Tuning a nanobody against an Aliidongia acetyltransferase

The target is the N-acetyltransferase GCN5 from Aliidongia, or possibly one domain of it. The site lies where a strand near its N-terminus runs beside a helix, with loops and further strands around them. The binder is a nanobody of 125 residues.

Target sequence: MAGPVRLVAVAPDDARATAPCLPVLRVLRPHLGADEAVLAQLARQAAEGYRLLAAVDSEDKVLALAGWRFQENTVYGRFLYVDDLVTLPDRRGEGLGECLIEALAAQARAAGCRRLALDSGVTNSAAHRFYFRQRLTVGAFRFSLPLD

Starting binder: DVQLVESGGGLVNPGGSLRLSCAASGRTLSRYPTGWFRQAPGKEREFVVAINRRFIYEDAVSLEGRFTISRDNAKNTVYLQINSLRPEDTAVYYCASLASERQKFGILPSEFAYWGQGTLVTVSS

Predicted starting complex, target first:
């Protein structure tokens, strides 16, 4: 039997540690450009508090990934925001996403947060069904204005 | 009722290794998330690592991957392998188990219902 999957914190400003996460991140963000540019962007995000939690197998292959950060605003006070949550297509249905959310919820509780929040595209029905199973509810619409 | 008994602590030189054990009775550890905590003199009990049915949660960045949890289901025992020991790792190490198998992870000591007596690890300075 294969050993347990490990949930491992990855420093987004450590390019060597972060590079194995990129194939998984691209499943969610196929528009991302060359690896060097993505690594530089993740390092800039790390300076703003962005963190990575990876689910890895016994061979250190990244199977699922969560990008997240603590935020504070007047709506929620301090809370944990999940920027990215993605599982390799051939590993879906194995509880990896649920495990990542539960691990992040534990971190949020330890930090005194009363809320974990995320956004999901309106056409991504499979993700919506998953989030409802995790007891998340819809709280708002996200509006955006493109600025060229 | 549920009992957790730690063993394996002792005096070690810097750079050495130890394996701690947490044997359980009254509860099947493979069904309930189990974790290791430590408490250095004058400090609060702090989270080290946890394992649940299928997943290990490591605070690897702060512990530099030196702490590895494993479980032997046949012996109903959870282990903590501590490598590259440093004087600041000196602490009483505790095994703890969550109250409910529905909660997959816990980090705060208040989330854990059952605790062992602790085993002392001393790293000579």
């Amino acid at each position: 039997m294969a050993g347990p999957v490990r949930l491992v914190a990855v420093a987004p400003d450590d390019a060597r540690a972060t590079a194995p996460c990129l194939p998984v991140l691209r499943v969610l963000r196929p528009h991302l450009g060359a690896d060097e540019a993505v690594l530089a962007q993740l390092a800039r995000q790390a300076a703003e508090g962005y963190r990575l939690l990876a689910a890895v197998d016994s061979e250190d292959k990244v199977l699922a990934l969560a990008g997240w950060r603590f935020q504070e605003n007047t709506v929620y006070g301090r809370f944990l925001y999940v920027d990215d949550l993605v599982t390799l297509p051939d590993r879906r249905g194995e509880g990896l996403g649920e495990c990542l959310i539960e691990a992040l919820a534990a971190q949020a509780r330890a930090a005194g947060c009363r809320r974990l929040a995320l956004d999901s595209g309106v056409t991504n029905s499979a993700a919506h069904r998953f989030y409802f199973r995790q007891r998340l509810t819809v709280g708002a619409f996200r509006f955006s204005l493109p600025l060229d | 009722d549920v009992q957790l008994v730690e063993s394996g602590g002792g005096l070690v030189n810097p750079g050495g290794s130890l394996r701690l054990s947490c044997a359980a009775s009254g509860r099947t550890l493979s069904r309930y998330p189990t974790g290791w905590f430590r408490q250095a003199p004058g400090k609060e009990r702090e989270f080290v690592v946890a394992i649940n049915r299928r997943f290990i949660y490591e605070d690897a960045v702060s512990l530099e991957g030196r702490f590895t949890i494993s479980r032997d289901n046949a012996k109903n025992t959870v282990y903590l392998q501590i490598n590259s020991l440093r004087p600041e790792d000196t602490a009483v190490y505790y095994c703890a188990s969550l109250a409910s198998e529905r909660q997959k992870f816990g980090i705060l000591p208040s989330e854990f219902a059952y605790w062992g007596q602790g085993t002392l690890v001393t790293v000579s300075s």

Nothing here is measured: the interfaces are generated by a model, and the effects on binding are predicted from them. Residues are numbered sequentially along each chain, not by an antibody scheme. Each mutant is made from the running best, initially the starting binder, and compared with it. Every swap is in the binder.

1. In CDR2, F55 rests against target V5, L96 and C99, while Y57 lies on target L7, L53, A103 and Q107 and hydrogen-bonds to that glutamine. How would you characterise the binding outcome of F55Q with Y57T?

Prediction: Greatly impaired binding. The model cannot place the mutant reliably on the target. Smaller polar side chains probably make poor cover for this largely nonpolar surface, though the two swaps cannot be judged separately. The starting binder remains the running best.

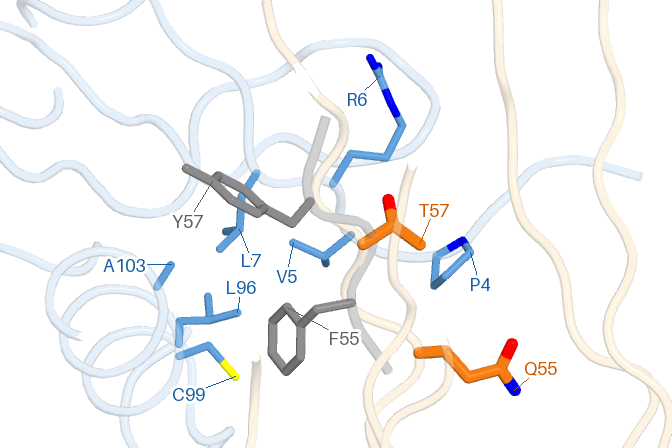
Binder swaps F55Q and Y57T near target V5, L7, L96, C99 and A103, with old side chains in gray, new ones in orange and target residues in blue. The close-ups each come from a single predicted structure, whose polar contacts are dashed; some don't hold up in repeat predictions, and the text doesn't count them.

2. R54 in CDR2 pairs its backbone with target V5 and hydrogen-bonds to the backbone of target E94. E58 pairs its backbone with target L7 and forms a salt bridge with target R6. What do R54L and E58P together do to affinity for the target?

Prediction: They lower it. No dependable bound arrangement emerges, and the mutant is dropped. Proline lacks an amide hydrogen and may disrupt the strand-like pairing, while leucine has no polar tip to offer the target's loop. Either could be responsible.

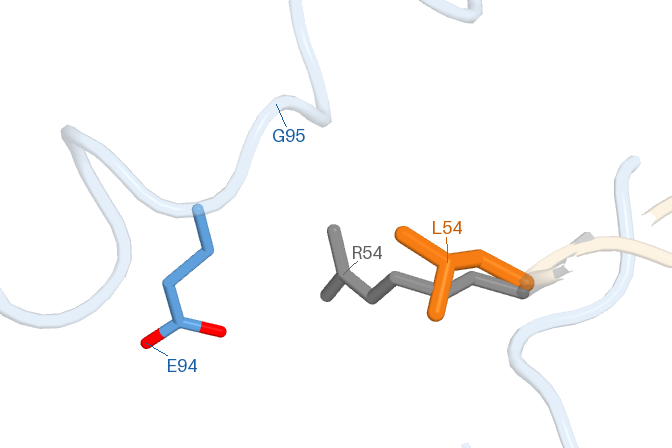
Binder swap R54L beside target E94 and G95.

3. Y57 covers the patch around target L7 and A103, and its neighbour E58 engages target R6 and L7. Would Y57N with E58W be a step backward for this binder?

Prediction: Yes, binding worsens sharply. The model finds no convincing way to dock the pair of proteins. Asparagine probably leaves the patch underfilled, and tryptophan may be too bulky beside the target strand. Neither swap is kept.

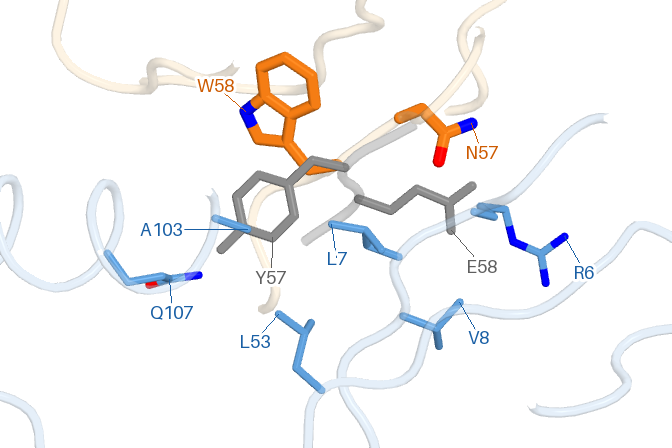
Binder swaps Y57N and E58W among target R6, L7, V8, L53, A103 and Q107.

4. E111 in CDR3 forms a salt bridge with R109 on the target helix. How would you characterise the binding outcome of E111Y?

Prediction: Severely impaired binding. The mutant's position on the target becomes uncertain, and it is discarded. This lone swap removes the negative charge facing the target arginine, which suggests that the charge pair helps anchor CDR3.

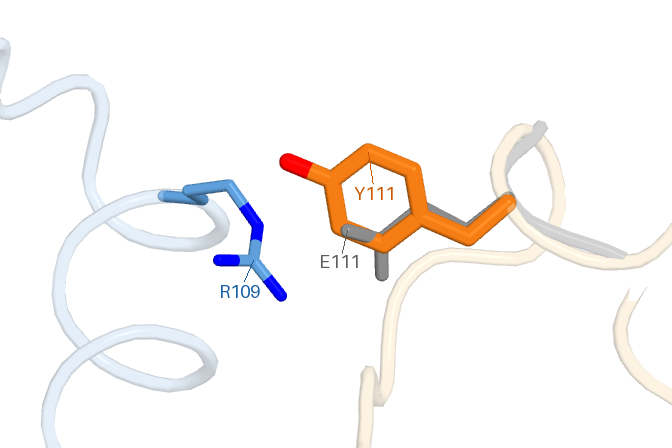
Binder swap E111Y near target R109, with the mutant laid onto the earlier design's pose.

5. The ring of F55 sits against target V5, L96 and C99, spanning strand and helix. What does F55G do to affinity for the target?

Prediction: It lowers it. G55 only grazes target V5, and the binder shifts. R54 gives up its hydrogen bonds to target V5 and E94, instead lying against target G95 and forming a salt bridge with target E98. I56 moves from target P4 to V5. These new contacts apparently cannot make up for the buried ring, so F55 stays.

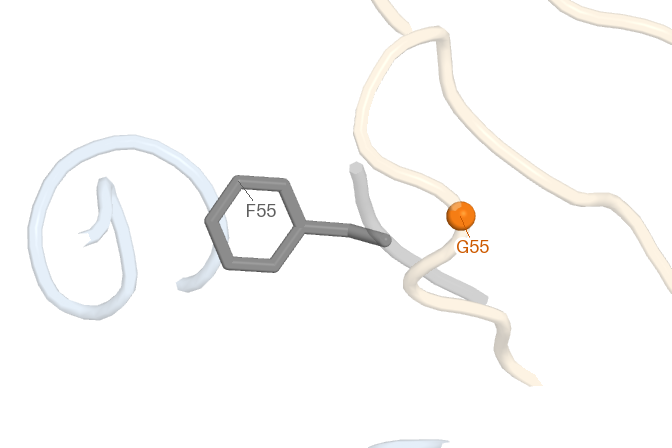
Binder swap F55G, with the old binder laid onto the new pose and no target residue close enough to be drawn.

6. Y57 touches target L7, L53, A103 and Q107, while I107 in CDR3 leans on target A106, Q107 and A110. Would Y57Q with I107L be a step backward?

Prediction: Yes, binding suffers badly. The model yields no trustworthy complex, and the running best stands. Glutamine can hydrogen-bond but lacks a broad ring face. Since leucine is the milder change, the lost ring is the likelier cause, though that is not tested separately here.

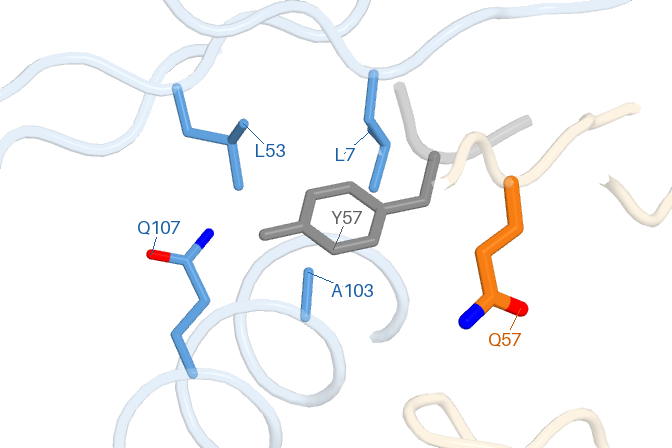
Binder swap Y57Q beside target L7, L53, A103 and Q107.

7. F55 meets target V5, L96 and C99. F105 in CDR3 lies against target L7, C99 and E102, and its backbone hydrogen-bonds to target R109. How would you characterise the binding outcome of F55L with F105Y?

Prediction: Greatly impaired binding. Although both swaps look conservative, the mutant has no reliable placement and is set aside. Leucine may fill less space than the ring, or the added tyrosine hydroxyl may be awkward to bury.

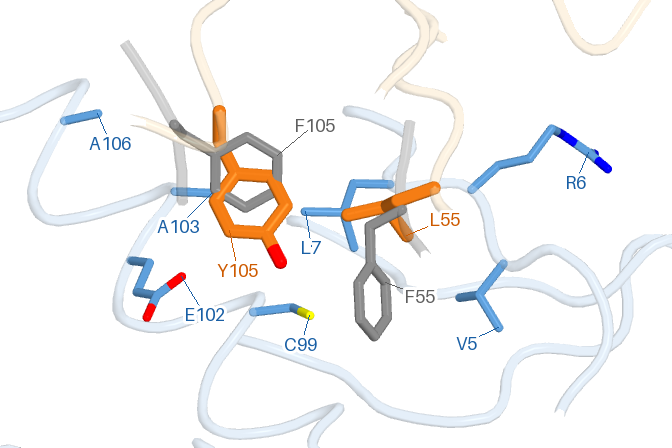
Binder swaps F55L and F105Y near target V5, L7, C99, E102, A103 and A106.

8. Y57 hydrogen-bonds to target Q107 as well as covering the patch around target L7, and K104 in CDR3 rests on target E102. What do Y57F and K104S do to affinity for the target?

Prediction: They leave it about unchanged. F57 still touches target L7 and Q107, but without the hydrogen bond or the contacts with target L53 and A103. S104 touches and hydrogen-bonds to target E102, while F105 loses contact with that residue. The ring at binder position 57 seems to matter more than its hydroxyl, though the serine could be offsetting a loss. The running best does not change.

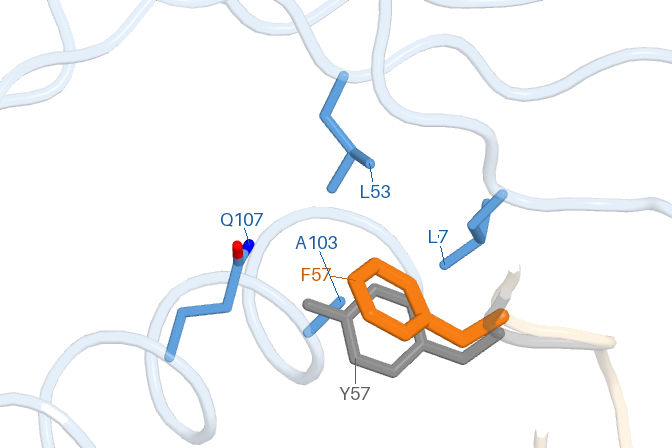
Binder swap Y57F beside target L7, L53, A103 and Q107.

9. R54 hydrogen-bonds to the target backbone at V5 and E94, and E111 pairs with target R109. Would R54L with E111R be a step backward?

Prediction: Yes, binding worsens greatly. The model settles on no credible complex, and both swaps are dropped. Charge reversal at binder position 111 would set arginine against arginine, which fits the result for E111Y. The share due to R54L is unknown.

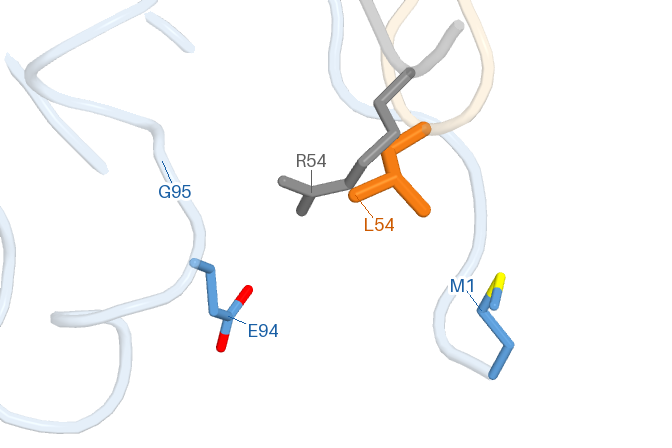
Binder swap R54L near target M1, E94 and G95.

10. G106 and F112 both lie in CDR3, and neither keeps up any contact with the target. How would you characterise the binding outcome of G106T with F112Y?

Prediction: Greatly improved binding. T106 just brushes target A106 and R109, and Y112 stays clear of the target. The larger changes are elsewhere. Y57 leaves target Q107 to lie against target C99 and hydrogen-bond to target E102. The backbone of F105 also bonds to that glutamate, while K104 stops resting on it. The swapped residues' own contacts hardly explain the gain. Threonine may stiffen the loop in a useful shape, but neither swap can be credited alone. This mutant becomes the running best.

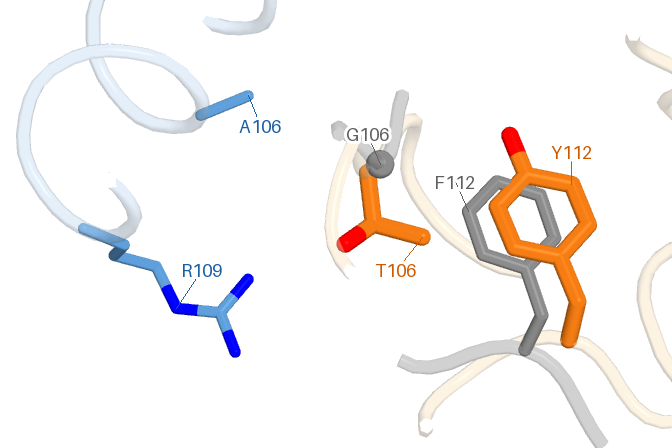
Binder swaps G106T and F112Y, with target A106 and R109.

11. E58 now touches target V8, besides its salt bridge with target R6 and backbone pairing with target L7. F105 lies on target E102, A103 and A106, its backbone bonded to the glutamate. What do E58H and F105Y do to affinity for the target?

Prediction: They lower it sharply. H58 retains only a faint contact with target L7. Y105 keeps the contacts that phenylalanine made, and K104 gains a salt bridge with target E98. The visible damage is at binder position 58, where a ring may fit poorly beside the strand, but a cost from the tyrosine cannot be excluded. Neither swap is kept.

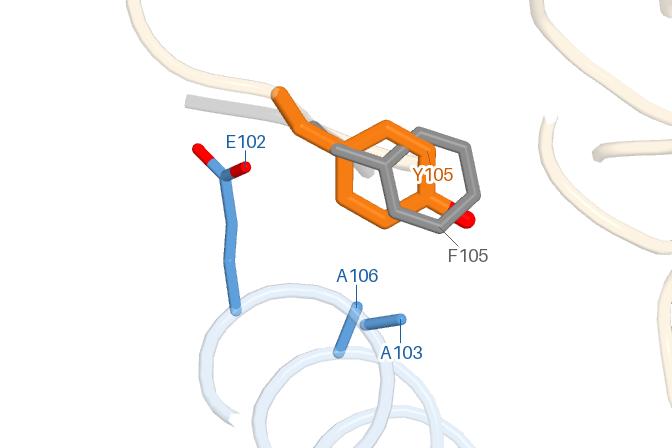
Binder swap F105Y against target E102, A103 and A106.

12. N52 in CDR2 has no lasting contact with the target. Would N52R be a step backward?

Prediction: No, a step forward in binding. R52 forms a salt bridge with target E102. Nearby, R54 gains contact with target A2 and a hydrogen bond to the backbone of target G3, although it also nears the like charge of target R91, and I56 leaves target P4. The long, positive side chain probably helps by reaching an acid that asparagine could not. N52R joins the running best.

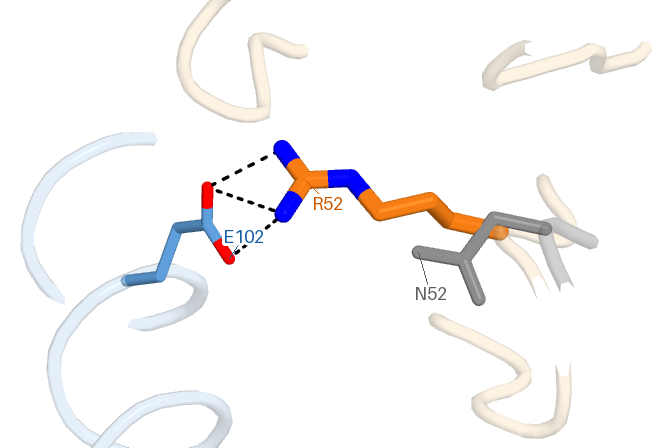
Binder swap N52R beside target E102.

13. Y57 now lies on target L7, C99 and A103 and hydrogen-bonds to target E102. How would you characterise the binding outcome of Y57D?

Prediction: Severely impaired binding. The mutant cannot be docked with confidence and is dropped. Aspartate removes the ring and would put a negative charge by nonpolar residues and a target glutamate. This lone swap supports the inference that the position needs an aromatic side chain.

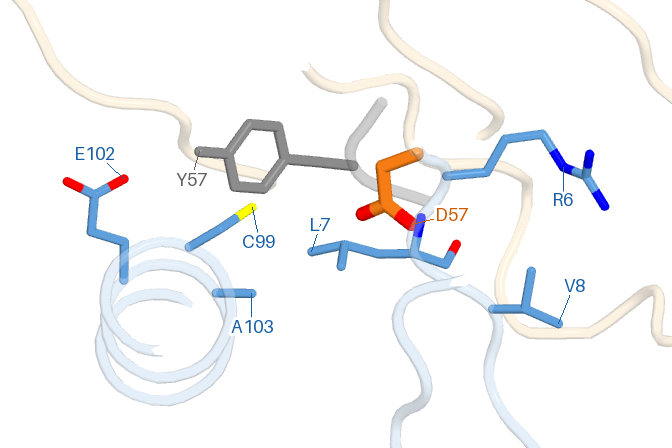
Binder swap Y57D near target R6, L7, V8, C99, E102 and A103.

14. S30 in CDR1 makes no steady contact with the target, while E58 has its salt bridge with target R6 and backbone pairing with target L7. What do S30G and E58T do to affinity for the target?

Prediction: They raise it. G30 stays out of contact, and T58 rests against target L7 without either of the glutamate's bonds. Framework residue A60 comes to touch target W68 and forms a backbone hydrogen bond to target Q107, while Y57 loses target A103. The salt bridge is evidently dispensable in this setting. Compact, strand-favoring threonine may let the framework approach where proline, tryptophan or histidine would not, though an indirect effect of S30G is possible. Both swaps enter the running best.

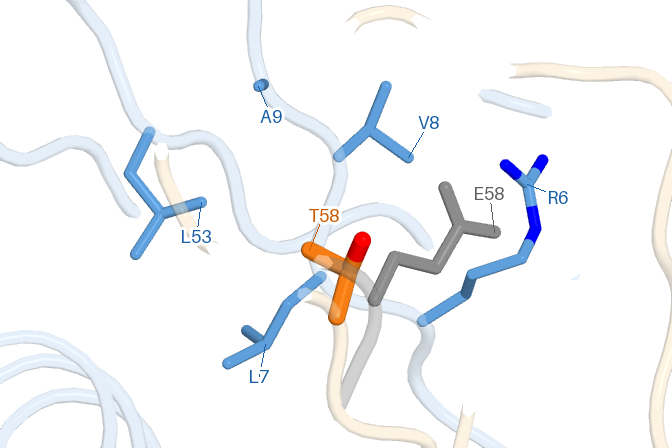
Binder swap E58T beside target R6, L7, V8, A9 and L53.

15. Q103 in CDR3 does not regularly touch the target. Would Q103Y be a step backward?

Prediction: Yes, binding worsens greatly. Y103 and L108 both come to lie against target R109, Y57 regains target A103, and V61 meets target A9. However, R52 loses its salt bridge with target E102, T58 leaves target L7, and A60 leaves target L53. The new ring seems to gain its contact by pulling the interface out of a better arrangement. The swap is not kept.

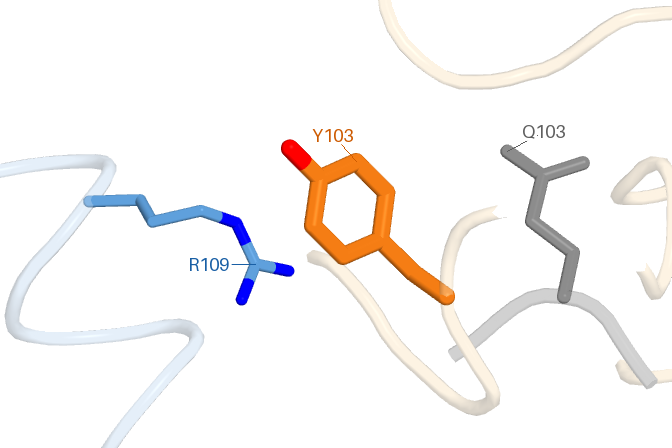
Binder swap Q103Y beside target R109.

The best design overall is mutant 14, which carries S30G, N52R, E58T, G106T and F112Y. It is predicted to bind far better than the starting binder, and its interface is modelled with confidence.

Final binder: DVQLVESGGGLVNPGGSLRLSCAASGRTLGRYPTGWFRQAPGKEREFVVAIRRRFIYTDAVSLEGRFTISRDNAKNTVYLQINSLRPEDTAVYYCASLASERQKFTILPSEYAYWGQGTLVTVSS

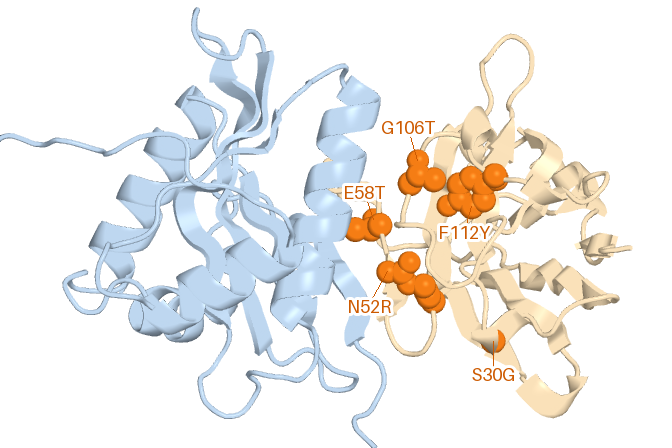
The whole final complex, with the target in pale blue, the binder in pale orange and the side chains that differ from the start as orange spheres.

What does this target want? The predictions favor a binder whose CDR2 backbone pairs with target V5 and L7, as R54 and I56 do, and whose aromatic rings cover the surface between strand and helix. That means phenylalanine at binder position 55, against target V5, G95 and C99, and tyrosine or perhaps phenylalanine at 57, against target L7 and C99. Along the helix, F105 covers target A103 and A106, and the nonpolar I107 and L108 meet target A110.

Around this core they favor complementary charges: binder R52 for target E102, and binder E111 for target R109. Binder R54 and K104 also pair with target E94 and E98, though their separate worth is untested. Threonine suits binder position 58, alongside G30, with framework residues A60, V61 and L63 extending the interface toward target W68, Q107 and A9 to A11. The largest predicted gain comes from T106 with Y112, which scarcely touch the target.

The predictions argue against stripping the ring from binder position 55 or 57, removing the acid at 111, or placing tyrosine at 103. R54L, F105Y, and proline or a ring at 58 also look risky, although each appears only in combination with another swap.